The target is a cupin type-2 domain-containing protein from Cyanophyceae.

Target sequence: MDNGRIFNLEKIARFSEQAATVTPVIETEDSSIAVWAVRPQQVVQPHSHPDGQDTWVMLQGTLTYYLGDGHSQILQEGEVAIAKRNEVHGAINHSQENAIFVSIYSAPSIGYQKESA

Starting binder sequence: SKLKAEALANIQEIQMSFVHGQITDLEDAKKVFEKSGKFKVIELIETEDEKIISAITKGYKLTMSLDGLSWILEEIEEVKQ

A model of the two together, with the target as the first chain:
Amino acid sequence: MDNGRIFNLEKIARFSEQAATVTPVIETEDSSIAVWAVRPQQVVQPHSHPDGQDTWVMLQGTLTYYLGDGHSQILQEGEVAIAKRNEVHGAINHSQENAIFVSIYSAPSIGYQKESA
Amino acid sequence: SKLKAEALANIQEIQMSFVHGQITDLEDAKKVFEKSGKFKVIELIETEDEKIISAITKGYKLTMSLDGLSWILEEIEEVKQ
């Protein structure tokens, strides 16, 4: 039975042949959670959030995490990356393996501002 | 191509808008697509089992279920005059 408190991210995550895919997990009055599935060469577009922080927890695989201003760093399974309010971030999967991460948003909605690459 | 890459970026922007909003009916979904400025909505379909929105961006047709769990992106055939 779905009790609205415990979620299986592997069952929720959905890969696409065409693009990295974000799937909502849960929204509460305090926060929201979504899971991302990223195949090799797929991109999480550079963007920022004007109304809150986006915390990524890397669950499977490896991503090249974009920190803004032309800088990137490898994000590996078990690591956490944060984008504070208005910090530009994104990712690309340069590896040959699928990647999954969970986004934890610091409010039910934190906004979205697309960044030109 | 670059049109496809642009279409995928536009789709991801919409998906993020859905993630950050509680979109429960097709008129709200249509407003989100239109507010983005990146899509032309062409069809809203509601049955007992499904709510589906179709829209065009950058020469591609996106068909998406309202819950965001299923979507298809198709290249549009050559323009008919």

All structures and outcomes described here are computed predictions, and none has been measured experimentally.

## Mutant 1: positions 10 and 69

When glutamate in place of binder Asn10 and arginine in place of Leu69 are modeled together, the complex is greatly stabilized. The starting binder cannot be placed reliably on the target. In the mutant, Glu10 in the first helix forms a salt bridge with target Lys114, while Arg69, in a loop, rests against target Pro24 and hydrogen-bonds to the backbone of target Val25. These polar contacts may fix the binder's orientation, although their contributions cannot be separated. This mutant becomes the parent sequence.

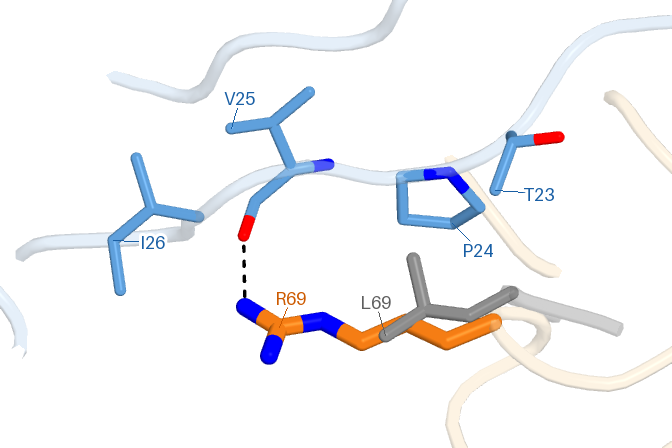
Arginine (orange) in place of binder Leu69 (gray, overlaid on the new pose), with target Thr23, Pro24, Val25 and Ile26 in blue. Dashes in these pictures mark polar contacts in a single prediction; the discussion ignores those that don't recur across predictions.

## Mutant 2: position 12

With isoleucine in place of binder Gln12, predicted binding is far worse. From the first helix, Gln12 lies against target Trp36 and hydrogen-bonds to the target backbone at Ala20, Val43 and Gln45. Isoleucine touches target Ala20 and Trp36, but its side chain cannot form hydrogen bonds, which probably explains the loss. The binder also shifts and loses its salt bridge to target Lys114. The parent sequence is kept.

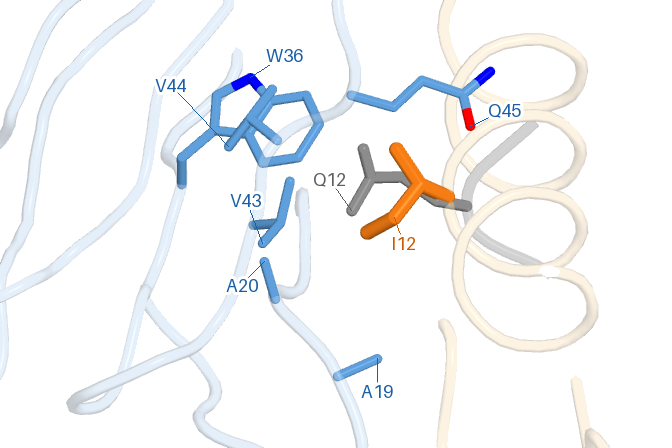
Isoleucine in place of binder Gln12, with target Ala20, Trp36, Val43 and Gln45.

## Mutant 3: position 69

There is reason to expect that tyrosine in place of binder Arg69 makes binding weaker. Tyrosine settles against target Arg14, giving up arginine's contact with target Pro24 and its hydrogen bond to target Val25. Binder Gln12 also loses its bond to target Ala20. A rigid ring seems a poor substitute for a long, flexible donor that can reach the target backbone, and Arg69 stays.

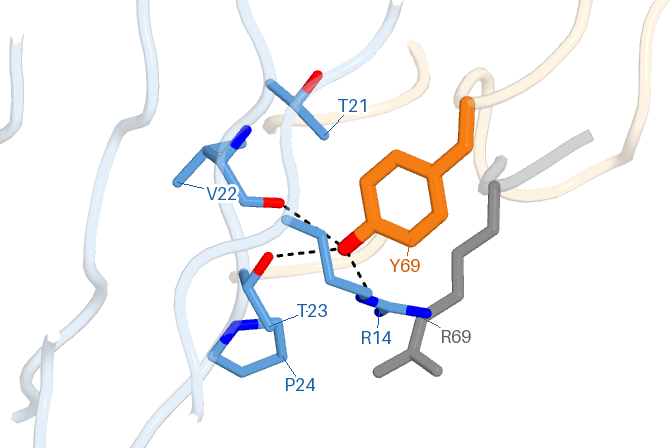
Tyrosine in place of binder Arg69, overlaid in the new pose, with target Arg14 and Thr21 to Pro24.

## Mutant 4: position 12

For asparagine in place of binder Gln12, the predicted verdict is a large loss. No reliable binding arrangement emerges. Asparagine keeps the amide but is one methylene shorter, so it may fall short of the target backbone at Ala20, Val43 and Gln45. Together with the isoleucine result, this suggests that the position needs both polarity and reach. Gln12 is retained.

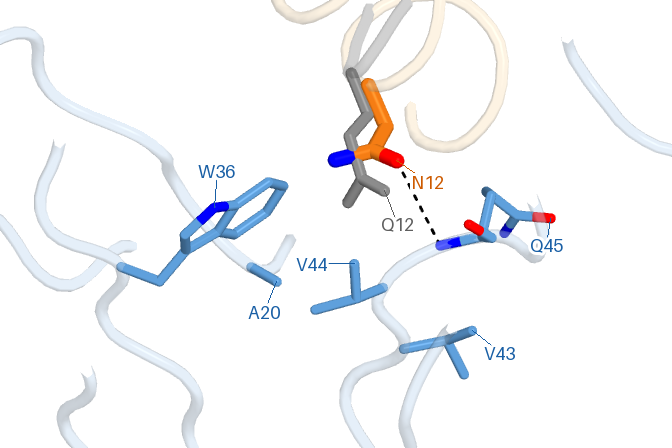
Asparagine in place of binder Gln12, with target Ala20, Trp36 and Val43 to Gln45.

## Mutant 5: positions 21 and 69

When arginine in place of binder Gly21 and valine in place of Arg69 are modeled, the complex is greatly destabilized. In the parent sequence, Gly21 of the first helix only grazes target Ser109, whereas the mutant has no dependable placement at all. Valine cannot reproduce arginine's hydrogen bond to target Val25, and a bulky residue at binder position 21 may crowd the target. Either could be responsible, and neither is kept.

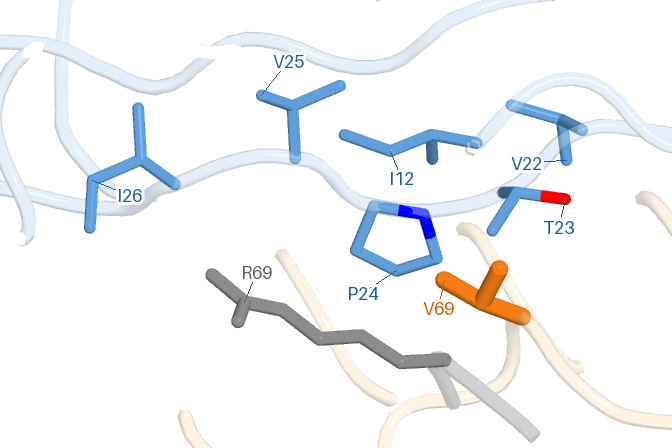
Valine in place of binder Arg69, overlaid on the earlier pose, with target Ile12 and Val22 to Ile26.

## Mutant 6: positions 20 and 69

With tyrosine in place of binder His20 and leucine in place of Arg69, predicted binding is far worse. His20, in the first helix, sits against target His49, Tyr105, Ile110 and Gly111, and its backbone hydrogen-bonds to target Ser109. The mutant's position on the target is too uncertain to assign contacts. Because leucine removes the arginine bond to target Val25, the result does not show whether tyrosine alone is tolerated. The parent sequence stands.

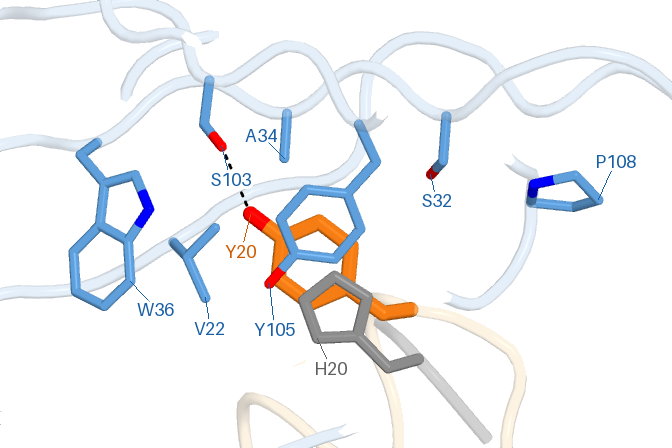
Tyrosine in place of binder His20, with target Val22, Ser32, Trp36, Tyr105 and Pro108.

## Mutant 7: positions 68 and 69

Isoleucine in place of binder Gly68 and methionine in place of Arg69 are expected to make binding much weaker. Gly68 only brushes target Pro24 in the parent sequence, and the mutant finds no convincing fit. Methionine is long and flexible but lacks arginine's hydrogen-bond donors, while isoleucine may restrict a loop conformation that glycine allows. The two effects are not separable, and both mutations are dropped.

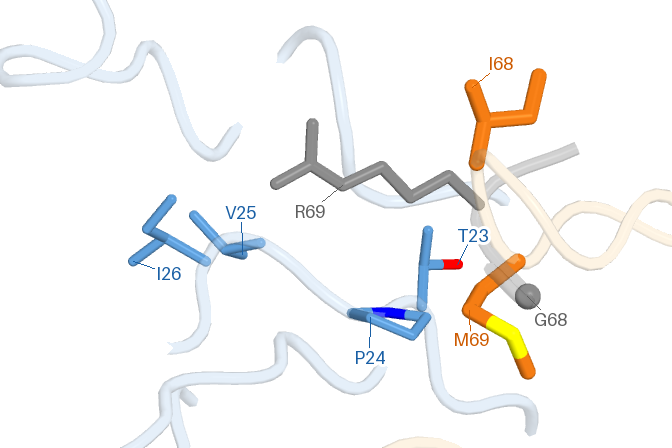
Isoleucine and methionine in place of binder Gly68 and Arg69, overlaid on the earlier pose, with target Thr23 to Ile26.

## Mutant 8: positions 8 and 69

For proline in place of binder Leu8 and phenylalanine in place of Arg69, the computed verdict is a large loss. Leu8 contacts target Gln18 and Ala19, and Arg69 holds target Pro24 and Val25, but neither replacement engages the target consistently. The binder moves, losing the salt bridge to target Lys114 and the hydrogen bond to target Ala20. Proline may distort the first helix, although removing arginine could also account for the loss. Neither mutation is carried forward.

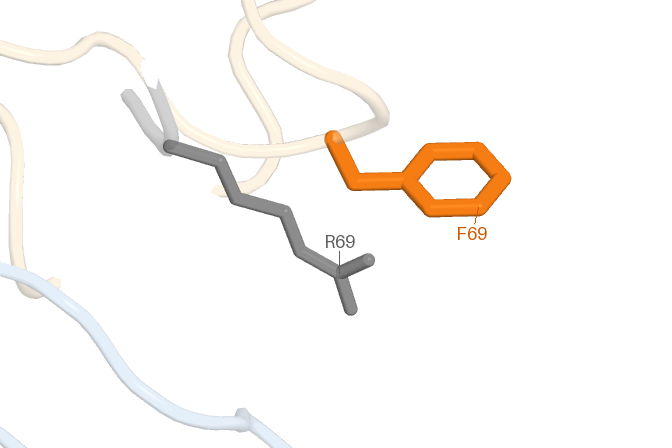
Phenylalanine in place of binder Arg69, overlaid in the new pose, with no target residue drawn.

## Mutant 9: position 20

When phenylalanine in place of binder His20 is modeled, the complex is greatly stabilized. Phenylalanine keeps the contacts with target His49, Tyr105, Ile110 and Gly111, and packing replaces the hydrogen bond to target Ser109. The binder shifts, bringing its Met16 against target Tyr105 and its Lys38 near the like-charged target Lys114, while its Arg69 stops packing against target Pro24. A nonpolar ring probably suits the surface around target Tyr105 and Ile110 better than a polar imidazole does. Phe20 enters the parent sequence.

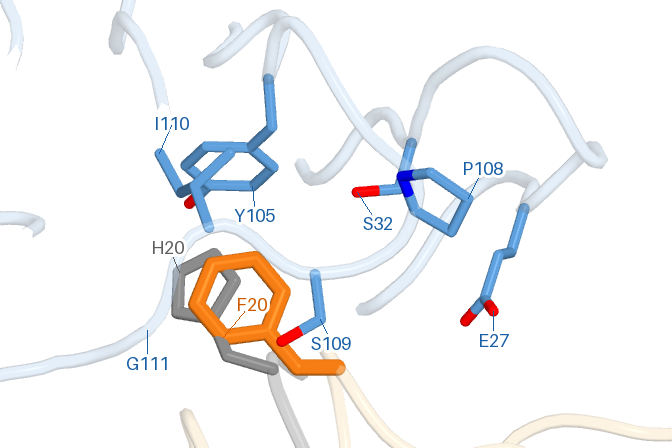
Phenylalanine in place of binder His20, with target Tyr105 and Pro108 to Gly111.

## Mutant 10: positions 22 and 73

With glutamate in place of binder Gln22 and valine in place of Leu73, predicted binding is worse. Gln22, in a loop, lightly touches target Glu27, so glutamate brings like charges together. In the fourth strand, Leu73 contacts target Thr21 and bonds through its backbone to target Arg14, whereas valine lies against target Gln18. The salt bridge from binder Glu74 to target Arg14 also disappears. Repulsion and the altered strand contacts may both contribute, and the parent sequence is unchanged.

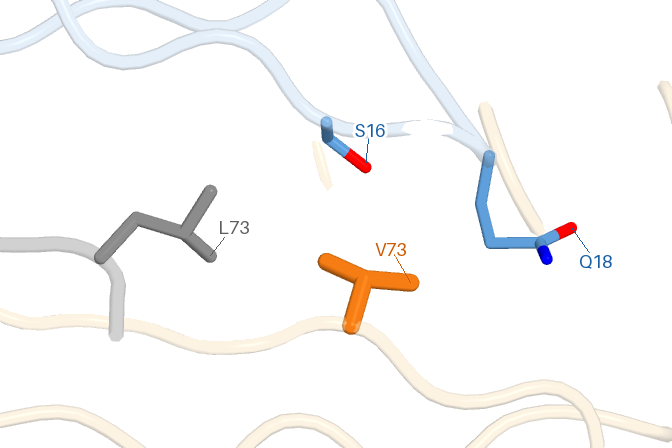
Valine in place of binder Leu73, overlaid in the new pose, with target Ser16 and Gln18.

## Mutant 11: positions 16 and 71

There is reason to expect that phenylalanine in place of binder Met16 and valine in place of Trp71 make binding much weaker. Met16 extends from the first helix among target Val22, Trp36, Tyr105 and Tyr112. Phenylalanine exchanges target Val22 and Tyr105 for His47 and His49, suggesting that a flexible chain fits this hydrophobic patch better. In the fourth strand, Trp71 only skims target Pro24 and valine meets target Thr21, but losing so large a side chain could affect the binder's own fold. Neither mutation is isolated, and neither is kept.

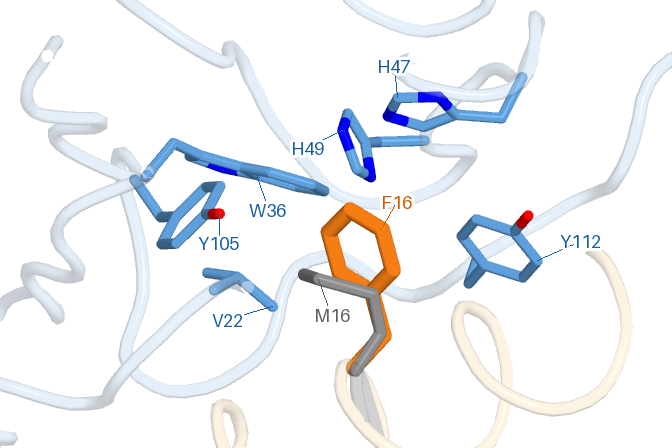
Phenylalanine in place of binder Met16, with target Val22, Trp36, His47, His49, Tyr105 and Tyr112.

## Mutant 12: positions 20 and 76

For valine in place of binder Phe20 and serine in place of Ile76, the predicted verdict is a large loss. Valine makes a backbone hydrogen bond to target Ser109 but none of the ring's broad packing. In the fourth strand, serine gives up isoleucine's contact with target Gln18, and the binder shifts. Both mutations remove nonpolar surface from the interface, a plausible shared cause. Phe20 and Ile76 remain.

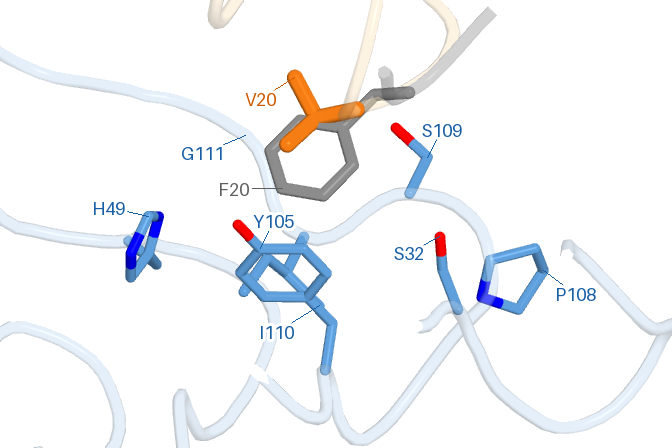
Valine in place of binder Phe20, with target His49, Tyr105 and Pro108 to Gly111.

## Mutant 13: position 38

When tryptophan in place of binder Lys38 is modeled, the complex is stabilized. Lys38, in a loop, lies close to target Lys114, while tryptophan makes no persistent target contact in this mutant. The gain may therefore owe more to relief of charge repulsion than to the ring itself. Binder Gln12 also rearranges, trading its bonds to target Ala20 and Val43 for a bond to target Tyr112 and packing against target Val44 and Gln45. Trp38 joins the parent sequence.

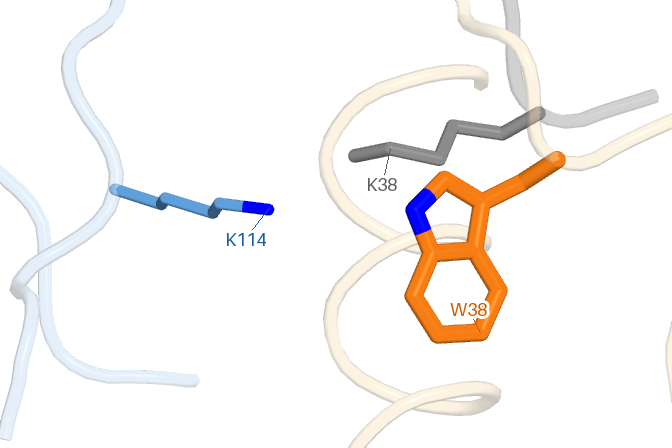
Tryptophan in place of binder Lys38, with target Lys114.

## Mutant 14: positions 10 and 45

With asparagine in place of binder Glu10 and lysine in place of Ile45, predicted binding is better. The restored Asn10 hydrogen-bonds to target Lys114, so the salt bridge appears dispensable in this background. Binder position 45, in the first strand, has no lasting target contact with either side chain. As the binder shifts, its Asp67 pairs with target Arg14, its Met16 meets target Val22, and its Gln12 bonds to target Val43 instead of Tyr112. Binder Gln15 loses hydrogen bonds to target Ala20 and Val22. The contacts do not reveal which mutation helps, and both are carried forward.

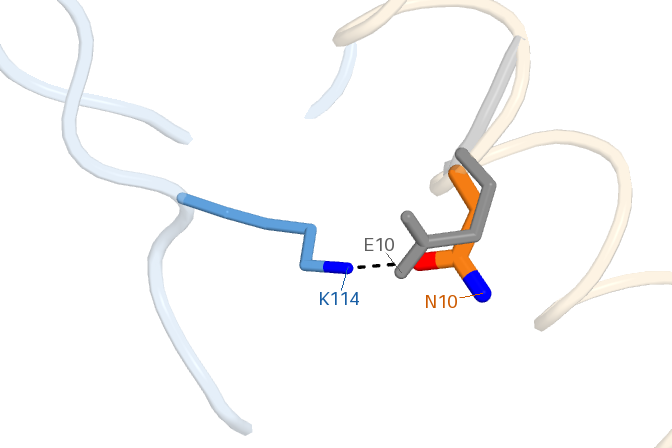
Asparagine in place of binder Glu10, with target Lys114.

## Mutant 15: position 74

Glycine in place of binder Glu74 is expected to make binding weaker. Direct contacts explain little, since glutamate now only grazes target Gln18 and glycine only grazes target Arg14. Glycine may instead loosen the fourth strand, where it sits. Binder Asp67 loses its salt bridge to target Arg14 and binder Arg69 leaves target Ile12, although binder Gln15 regains its hydrogen bonds. Glu74 is kept.

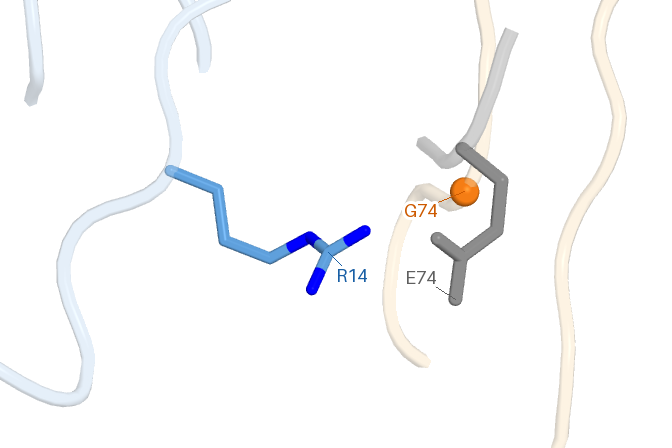
Glycine in place of binder Glu74, overlaid in the new pose, with target Arg14.

## Mutant 16: positions 67 and 72

For glutamine in place of binder Asp67 and lysine in place of Ile72, the computed verdict is a loss. In the third strand, glutamine gives up the salt bridge to target Arg14 and finds no regular partner. In the fourth, Ile72 covers target Arg14, Ser16 and Thr21, whereas lysine touches only that arginine and puts a positive charge beside it. The binder shifts, and both mutations plausibly worsen the charge match with target Arg14. Neither is adopted.

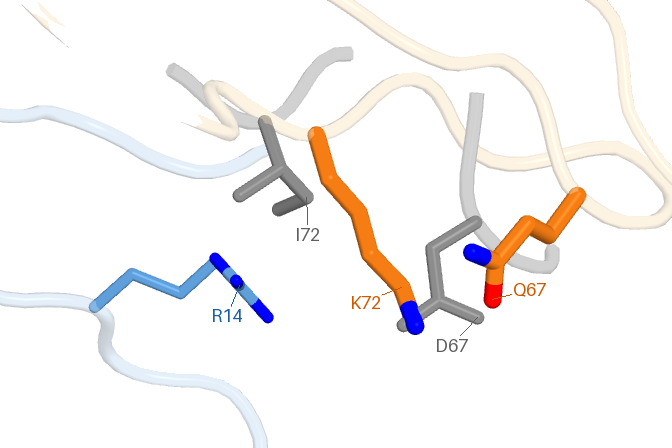
Glutamine and lysine in place of binder Asp67 and Ile72, overlaid in the new pose, with target Arg14.

## What the predictions favor

The best design is mutant 14, which has a confidently modeled interface and is predicted to bind far better than the starting binder. It differs from the start by Phe20, Trp38, Lys45 and Arg69.

Final binder sequence: SKLKAEALANIQEIQMSFVFGQITDLEDAKKVFEKSGWFKVIELKETEDEKIISAITKGYKLTMSLDGRSWILEEIEEVKQ

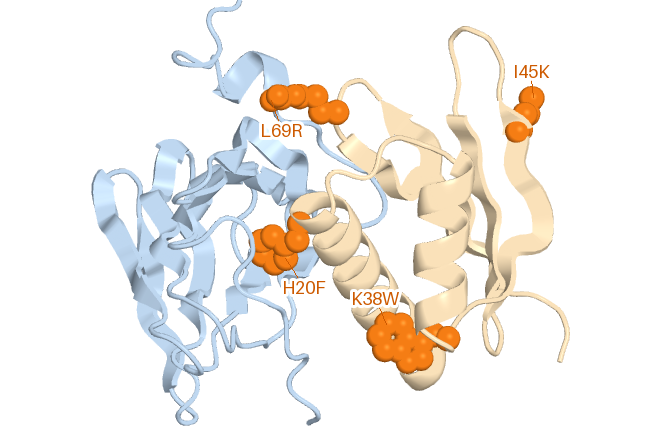
The whole final complex, with the target pale blue, the binder pale orange and the side chains that differ from the start as orange spheres.

On the binder's first helix, the predictions favor glutamine at position 12, long and polar enough to reach the target backbone at Val43 and Gln45. They also favor a nonpolar aromatic ring at position 20, against target Tyr105 and Ser109 to Gly111. In the binder's loop, they favor arginine at position 69, which bonds to the target backbone at Pro24 and Val25. Single mutations support each of these choices.

Paired mutations give less certain support to a flexible hydrophobic residue at binder position 16, against target Val22, Trp36 and Tyr112. The same holds for an acid at binder position 67, facing target Arg14, and for large aliphatic side chains at binder positions 72, 73 and 76, along target Arg14 to Thr21.

The predictions disfavor shortening the side chain at binder position 12 or removing its amide, replacing binder Arg69, and putting glycine at binder position 74. They also suggest avoiding proline within the first helix, positive charge beside target Lys114 or Arg14, and negative charge beside target Glu27.